Side-chain replacements in an antibody Fv directed at a transposase

The target is a transposase from Acetobacteraceae, possibly a single domain of it: MGHNYAKPLTSGQKMERLLGRIPPSWHVVMERLAGDAMWRALAHAPGQNGAWSDPHPDPADALEDSWRRNRTVAV

The starting binder is an antibody Fv: VH: QVQLVQSGAEVKKPGASVKVSCKAFGYTFTSYYLHWVRQAPGQGLEWVGWIKPSSGNTNYAQKFQGRVTMTRDTSISTAYMELSRLRSDDTAVYYCARELEADVGIYALGYWGQGTMVTVSS VL: DIQMTQSPSSVSASVGDRVTIACRASQSVKSELNWYQQRPGKAPQLLIYAASDLHSGVPSRFSGSGSGTDFTLTINSLQPEDFATYYCQQDYLIPETFGGGTKLEIK

Predicted complex (target, then binder):
């Protein structure tokens, strides 16, 4: 009897988890980069600049990259 | 299996720098964030920061900002933490740790190195 | 920074006892709360993540509960190998922060 391993999350499932964690008051911007089907994302608290993600093929991974960079307590 | 092997113990004088290494085995090094956590003797755990090995991007706890530098060499699957201007209260065991999963939103530290003791004394 | 307060700082208990350890965050961390066990001279080991999810291989006598600011680790039927120090940790906001620890000793 083997254990089932979790299947990889779809891009939509990843996005849903992230949006449940990012505070609703934060601004979220998604940008598709021309020419190579890459994405950048910016998630930041109101009144803060925040750091953009690196380019990622999956928009959910771009959003998580930005969330990880910007998930600090506002100063 | 996943394993993180750290460099050996260090004894340093105040004002010096130390560079601790963490070599990764058994997984794709660039797929997971690595964190550094320290523990002074008889004390609790203190988060130092993380590095994203694929890009080299980092985040540091504010108290270490300006004194810590985290880097990596992807060709040898090794992360580094350098702490400068050492003082006696930097004496601690320094751990590297990998996140449990690459899943979105799971940042718990599932795999830990054995720790590197850094002693700072006059 | 989010302060994580653990209580008690130490507890003496006998094998077979039920032990409860509390962790309180200074502001909501939603469910982004992890528990670690550290035996003397060893690195910490993950027990529970996301407040209540058991890490692979962790015995079912361990359980976690709570959300927001108040969290609990429970050990049902304490075993000899459970004598260690336990830490909670929030990973919601940077800097990630740990509780001060709870040392569990044999009575």
């Amino acid at each position: 009897m083997g254990h089932n391993y979790a299947k990889p999350l779809t891009s939509g499932q990843k996005m849903e988890r992230l949006l449940g964690r990012i505070p609703p008051s934060w601004h979220v911007v998604m940008e598709r980069l021309a020419g190579d089907a890459m994405w950048r994302a910016l998630a930041h608290a109101p009144g803060q600049n925040g750091a953009w993600s690196d380019p990622h093929p999956d928009p959910a991974d771009a959003l998580e990259d930005s969330w990880r960079r910007n998930r600090t307590v506002a100063v | 299996q996943v394993q993180l092997v750290q460099s050996g113990a260090e004894v340093k004088k105040p004002g010096a720098s130390v560079k601790v290494s963490c070599k990764a085995f058994g997984y794709t090094f660039t797929s997971y964030y690595l964190h550094w956590v320290r523990q002074a003797p008889g004390q609790g755990l203190e988060w130092v920061g993380w590095i994203k090995p694929s890009s080299g991007n980092t985040n540091y706890a504010q108290k270490f900002q300006g004194r810590v530098t985290m880097t990596r060499d992807t060709s040898i699957s090794t992360a580094y933490m350098e702490l400068s201007r050492l003082r006696s209260d930097d004496t601690a065991v320094y751990y590297c740790a990998r996140e449990l999963e690459a899943d979105v939103g799971i940042y718990a530290l599932g795999y830990w190195g054995q720790g590197t003791m850094v002693t700072v004394s006059s | 920074d989010i302060q994580m307060t653990q209580s008690p700082s130490s507890v003496s208990a006998s094998v077979g006892d039920r032990v409860t350890i509390a962790c309180r965050a200074s502001q909501s961390v939603k469910s982004e709360l992890n528990w670690y066990q550290q035996r003397p001279g060893k690195a910490p080991q993950l027990l529970i993540y996301a407040a209540s999810d058991l890490h692979s291989g962790v015995p079912s006598r361990f359980s976690g509960s709570g959300s927001g600011t108040d969290f609990t680790l429970t050990i049902n039927s304490l075993q000899p190998e459970d004598f260690a120090t336990y830490y909670c940790q929030q990973d919601y906001l940077i800097p990630e922060t740990f509780g001060g620890g709870t040392k569990l000793e044999i009575k």

The site is rich in arginine and includes helical Arg21, Glu64, Trp67, Arg68 and Arg69, with Asp54, Arg71 and Thr72 in loops. Target residues carry no prefix, while H: and L: mark the binder's heavy and light chains, each numbered sequentially. All structures and outcomes reflect a computed view of the interface rather than a laboratory measurement. Each candidate derives from the working design, the best so far.

1. H:Tyr107→Gln + L:Ile94→Gln alters both CDR3 loops. The tyrosine hydrogen-bonds to Glu64 and lies against Arg68 and Arg71; the isoleucine contacts Arg71 and Thr72. Think of the pair as a predicted downgrade to binding. The pose shifts, H:Gln107 retains only Arg68, and the salt bridge from L:Glu96 to Arg71 disappears. Either replacement could be responsible.

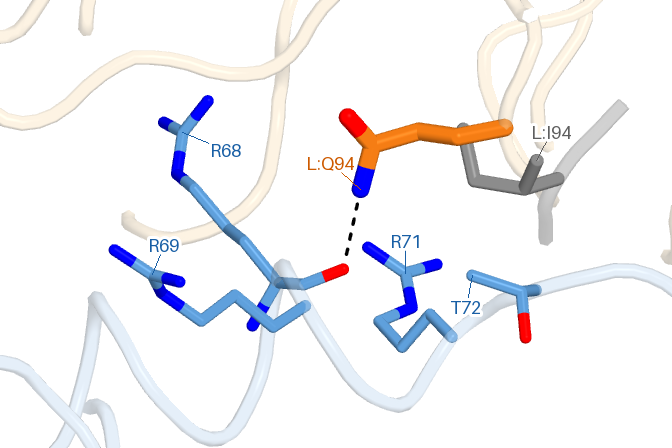
L:Ile94→Gln near Arg68, Arg71 and Thr72, with the old side chain gray, the new one orange and target residues blue. Here and below, any dashes link polar atoms that lie close in one sampled model; only those that persist from model to model count as bonds in the text.

2. H:Tyr107→Ser alone removes the ring that meets Glu64, Arg68 and Arg71. In its presence, modelled binding appears greatly diminished. No reliable pose emerges, plausibly because serine is too short to span these residues.

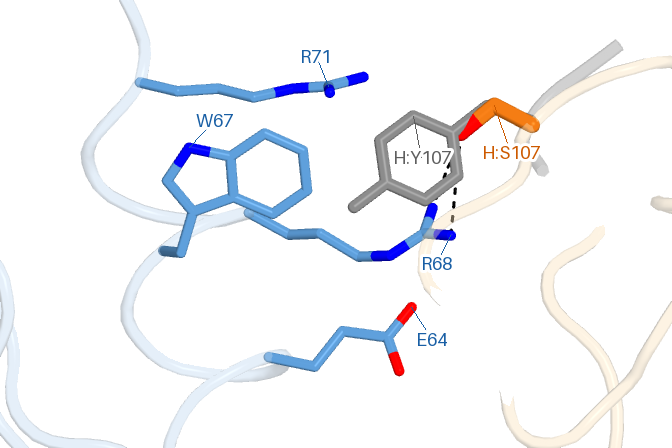
H:Tyr107→Ser beside Glu64, Trp67, Arg68 and Arg71.

3. H:Tyr107→Glu puts an acid where the same ring touches Glu64 and the arginines. Against the working design, it likely loses on predicted binding. Glutamate forms salt bridges with Arg21, Arg68 and Arg71, but these apparently cannot make up for aromatic packing and the hydrogen bond to Glu64.

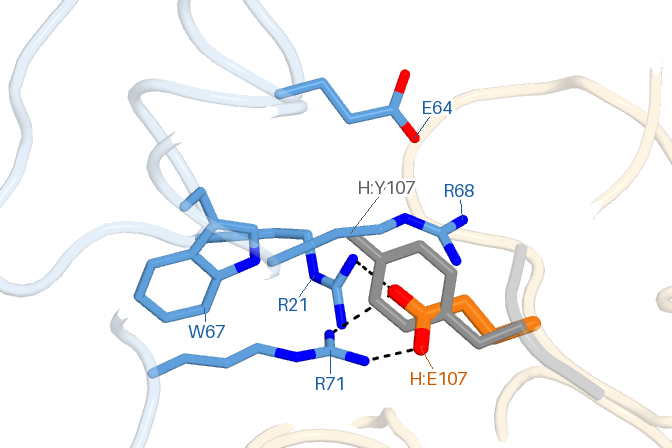
H:Tyr107→Glu among Arg21, Glu64, Arg68 and Arg71.

4. H:Asp103→Ser removes a CDR-H3 charge that only grazes Glu64. Think of it as neutral for predicted binding; it is not retained. Serine finds no lasting contact, suggesting that this side chain contributes little.

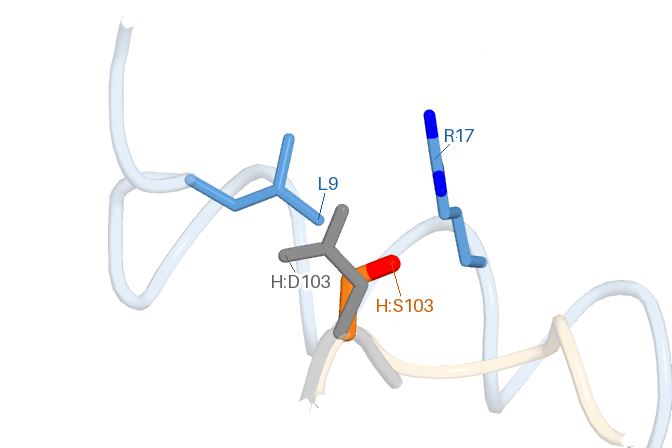
H:Asp103→Ser with Leu9 and Arg17.

5. H:Val104→Leu + H:Leu109→Met + L:Glu32→Phe changes a CDR-H3 valine brushing Arg17, Arg21 and Glu64, a leucine without stable contact, and a CDR-L1 glutamate paired with Arg21. With these replacements, computed binding appears essentially unaffected, and the working design stands. H:Leu104 rests on Lys14 and Glu64, and L:Phe32 on Gly20 and Arg21. L:Asp91 now pairs with Arg21, perhaps offsetting the lost salt bridge.

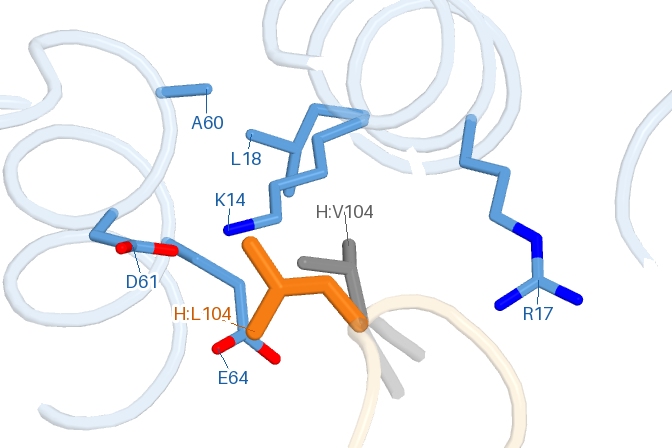
H:Val104→Leu near Lys14, Arg17, Leu18 and Glu64.

6. H:Tyr33→Val + L:Leu93→Phe + L:Ile94→Asn replaces a CDR-H1 ring lying on Arg68 and CDR-L3 side chains covering Arg71. Against the working design, the set likely loses on modelled binding. In a shifted pose, L:Phe93 reaches Thr72 and Val73, L:Asn94 bonds to the Arg69 backbone, and H:Val33 scarcely meets Arg68. Reduced packing around Arg68 and Arg71 may be the cost.

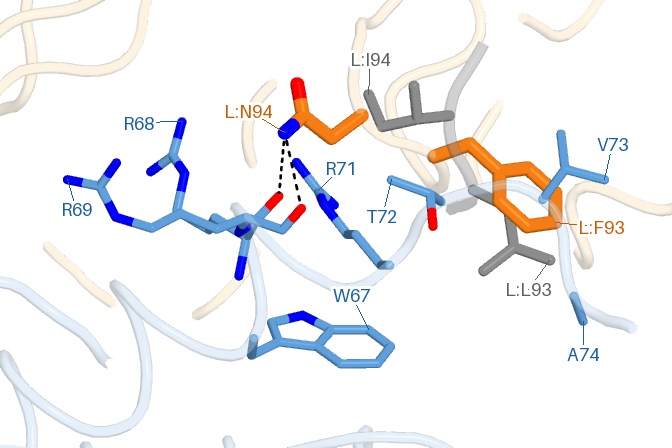
L:Leu93→Phe + L:Ile94→Asn beside Arg69, Arg71, Thr72 and Val73.

7. H:Glu99→Asp + H:Val104→Ala shortens the CDR-H3 acid paired with Arg68 and the loosely engaged valine. Think of this as an expected downgrade to binding. The salt bridge survives, but the pose moves and alanine only skims Tyr5, Leu9 and Arg17. A shorter acid might force that movement, although its effect is not isolated.

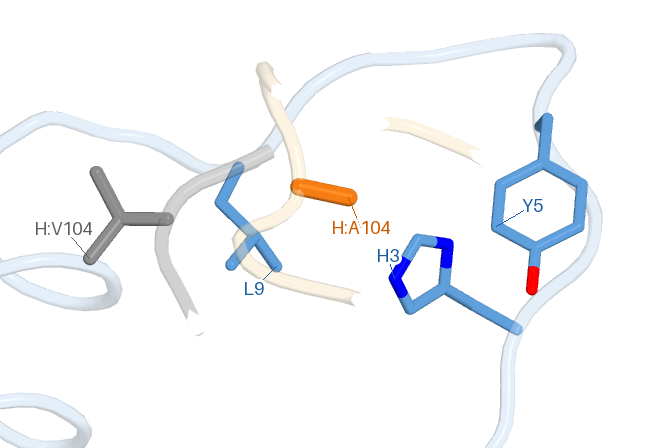
H:Val104→Ala near His3, Tyr5 and Leu9, with the old binder superimposed on the new pose.

8. H:Val104→Pro constrains the loop where valine lightly touches Arg17, Arg21 and Glu64. In its presence, predicted binding appears about the same, and valine stays. Proline fits against Lys14, Leu18 and Glu64, while L:Tyr92 releases Arg21 and Trp67, so gains and losses may cancel.

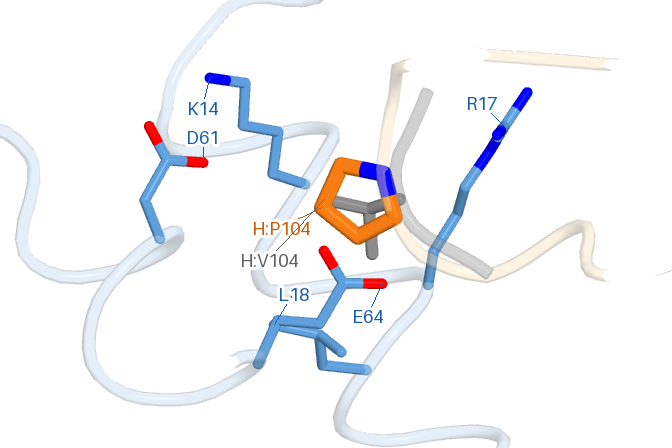
H:Val104→Pro among Lys14, Arg17, Leu18 and Glu64.

9. H:Asn57→Gly + H:Val104→Leu + L:Lys30→Phe changes that valine along with residues hydrogen-bonded to Asp54, from CDR-H2, and to the Arg21 backbone, from CDR-L1. Against the working design, it likely loses on computed binding. The binder shifts and H:Leu104 meets Leu9, but neither glycine nor phenylalanine holds a contact. The missing hydrogen bonds may explain the decline.

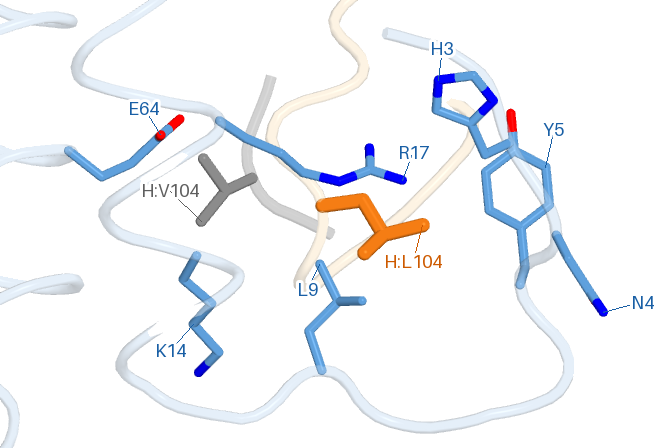
H:Val104→Leu with Tyr5, Leu9, Lys14 and Arg17.

10. H:Tyr33→Ile + L:Lys30→Asp + L:Glu96→Ser changes partners of Arg68, the Arg21 backbone and Arg71, respectively. Think of it as a large predicted downgrade to binding. The complex cannot be placed with confidence. Disturbing several arginine contacts together, including the CDR-L3 salt bridge, is a plausible cause.

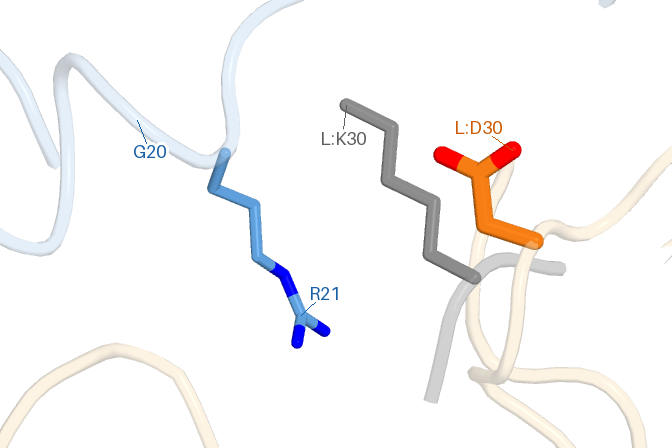
L:Lys30→Asp beside Gly20 and Arg21.

11. H:Glu99→Ile + H:Val104→Tyr + H:Tyr107→Asn replaces the acid paired with Arg68, the peripheral valine and the ring spanning Glu64, Arg68 and Arg71. In their presence, modelled binding appears sharply diminished. No dependable pose remains, probably because CDR-H3 loses both charge and packing around Arg68.

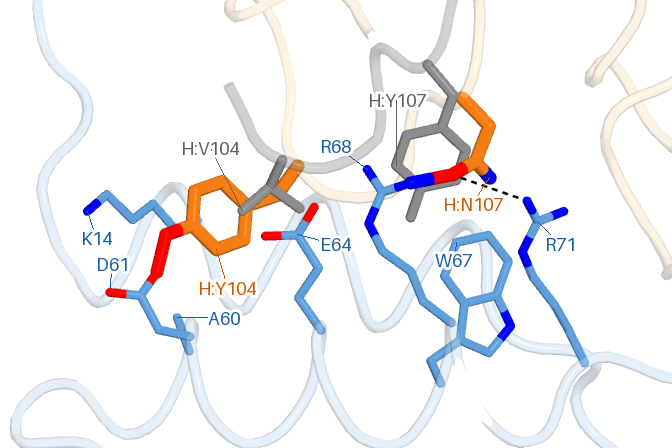
H:Val104→Tyr + H:Tyr107→Asn near Lys14, Glu64, Arg68 and Arg71.

12. H:Lys52→Leu + H:Glu99→Ile + H:Tyr107→Val alters the same Arg68 partners and a CDR-H2 lysine at the fringe of His56 and Asp65. Against the working design, it likely loses heavily on predicted binding. The pose is again uncertain; aliphatic side chains presumably cannot supply the polar interactions removed.

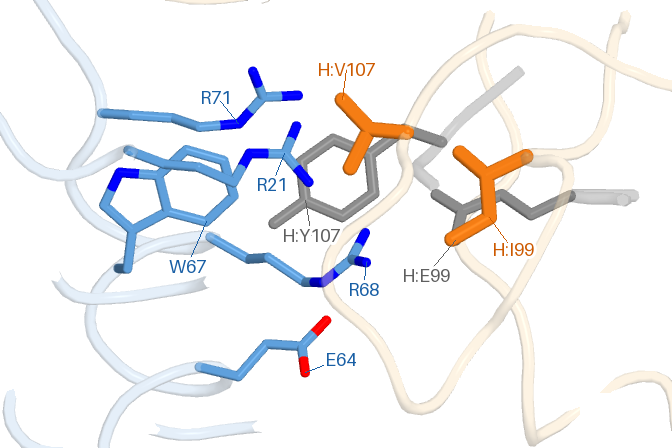
H:Glu99→Ile + H:Tyr107→Val near Arg21, Glu64, Arg68 and Arg71.

13. H:Asn59→Trp enlarges a CDR-H2 residue that hardly reaches Arg68 and Arg69. Think of it as a predicted upgrade to binding, which becomes the working design. Tryptophan lies against Thr72, while H:Trp50 gains Arg69 and H:Tyr107 gains Trp67. The broad indole probably extends the interface while sparing its established contacts.

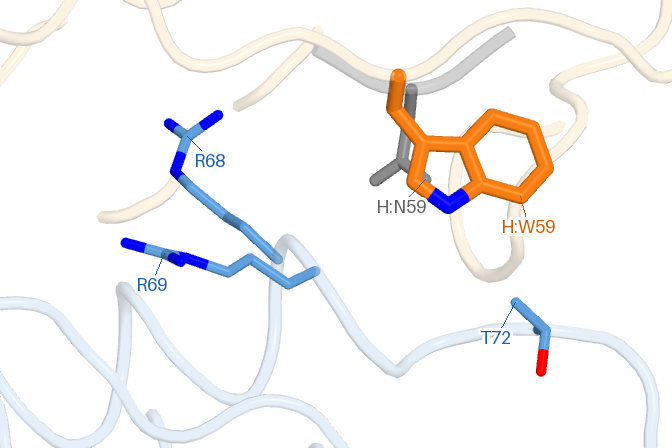
H:Asn59→Trp beside Arg68, Arg69 and Thr72.

14. H:Asn57→Gly + L:Asp91→Gln + L:Leu93→Phe changes the partner of Asp54, a CDR-L3 acid with a backbone hydrogen bond to Arg71, and a leucine now touching Arg71 and Val73. In their presence, computed binding appears enhanced, and all are carried forward. Glycine makes no steady contact, but H:Ser55 takes over Asp54; L:Gln91 keeps the backbone bond and L:Phe93 covers Val73. The contacts single out no cause, and the glycine and phenylalanine also occur in poorer candidates, so context may matter.

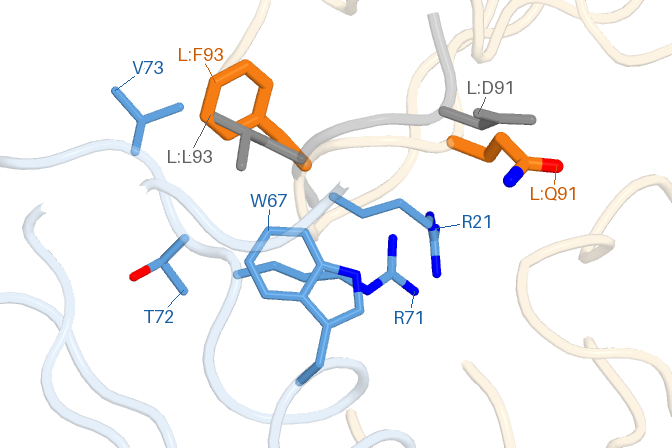
L:Asp91→Gln + L:Leu93→Phe with Arg21, Trp67, Arg71 and Val73.

15. H:Trp59→Tyr + L:His55→Leu replaces the indole, which now lies on Arg69 and bonds to its backbone, and a CDR-L2 histidine without stable contact. Against the working design, the pair likely loses on modelled binding and is dropped. Tyrosine only brushes Arg69 and Thr72, leucine stays unengaged, and L:Tyr49 loses its bond to Gly2. The smaller ring is the likelier cause, though it is not tested alone.

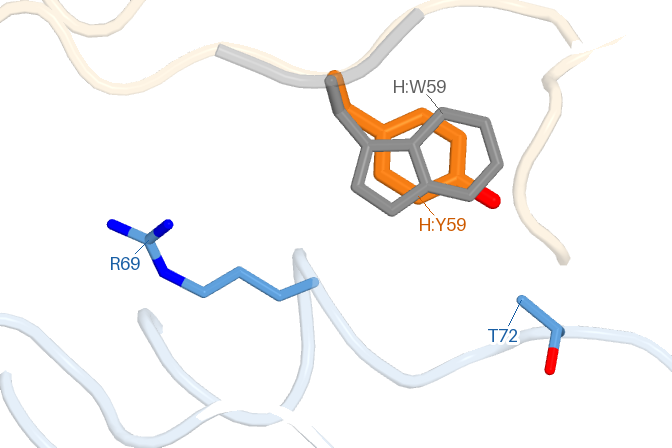
H:Trp59→Tyr beside Arg69 and Thr72.

16. H:Trp50→Tyr + H:Gly57→Tyr changes a CDR-H2 indole resting on Arg68 and Arg69 and the unengaged glycine. Think of the pair as an expected upgrade to binding; both are kept. H:Tyr50 makes only glancing contact, but H:Tyr57 settles against Arg69 and H:Lys52 against Asp65. This new packing may outweigh what the indole provided.

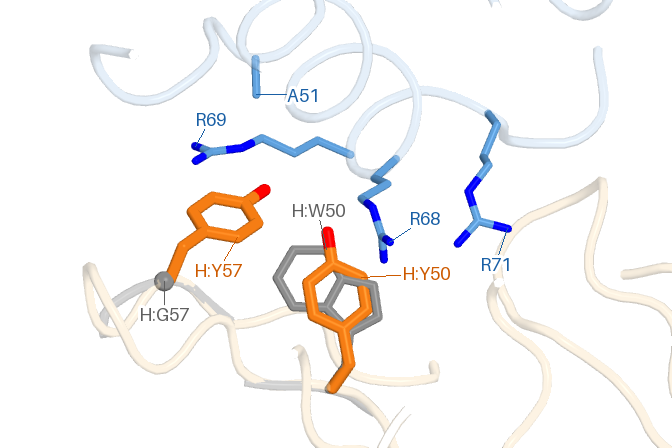
H:Trp50→Tyr + H:Gly57→Tyr near Ala51, Arg68, Arg69 and Arg71.

Candidate 16 is the best design overall, with a confidently modelled interface and far better predicted binding than the start. It carries H:Trp50→Tyr + H:Asn57→Tyr + H:Asn59→Trp + L:Asp91→Gln + L:Leu93→Phe.

Its sequence is: VH: QVQLVQSGAEVKKPGASVKVSCKAFGYTFTSYYLHWVRQAPGQGLEWVGYIKPSSGYTWYAQKFQGRVTMTRDTSISTAYMELSRLRSDDTAVYYCARELEADVGIYALGYWGQGTMVTVSS VL: DIQMTQSPSSVSASVGDRVTIACRASQSVKSELNWYQQRPGKAPQLLIYAASDLHSGVPSRFSGSGSGTDFTLTINSLQPEDFATYYCQQQYFIPETFGGGTKLEIK

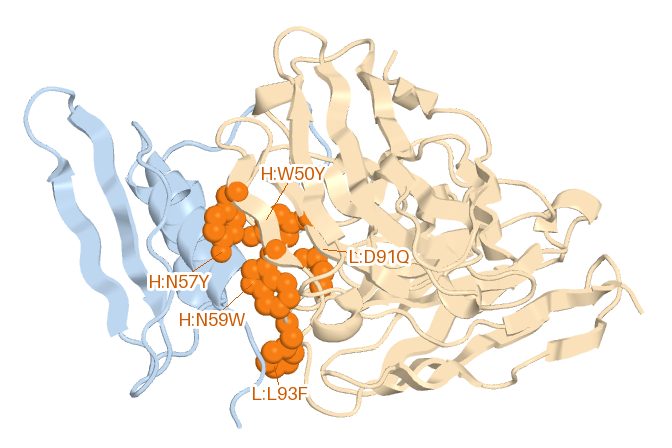
The final complex, with the target pale blue, the binder pale orange and side chains that differ from the start as orange spheres.

The predictions favor a binder that meets this target's arginines with both rings and acids. H:Tyr107 is the best-supported requirement, bonding to Glu64 while covering Arg68 and Arg71. Around it, H:Tyr33 and H:Glu99 hold Arg68, L:Ile94 and L:Glu96 hold Arg71, and L:Lys30 and L:Glu32 engage Arg21. Gains accompany added aromatic surface toward Arg69, Thr72 and Val73, most clearly H:Trp59 and, within combinations, H:Tyr57 and L:Phe93.

H:Asp103 and H:Val104 tolerate some variation without predicted benefit. The changes to avoid are trading H:Tyr107 for a small or acidic side chain, even one that adds salt bridges, and stripping several arginine partners at once.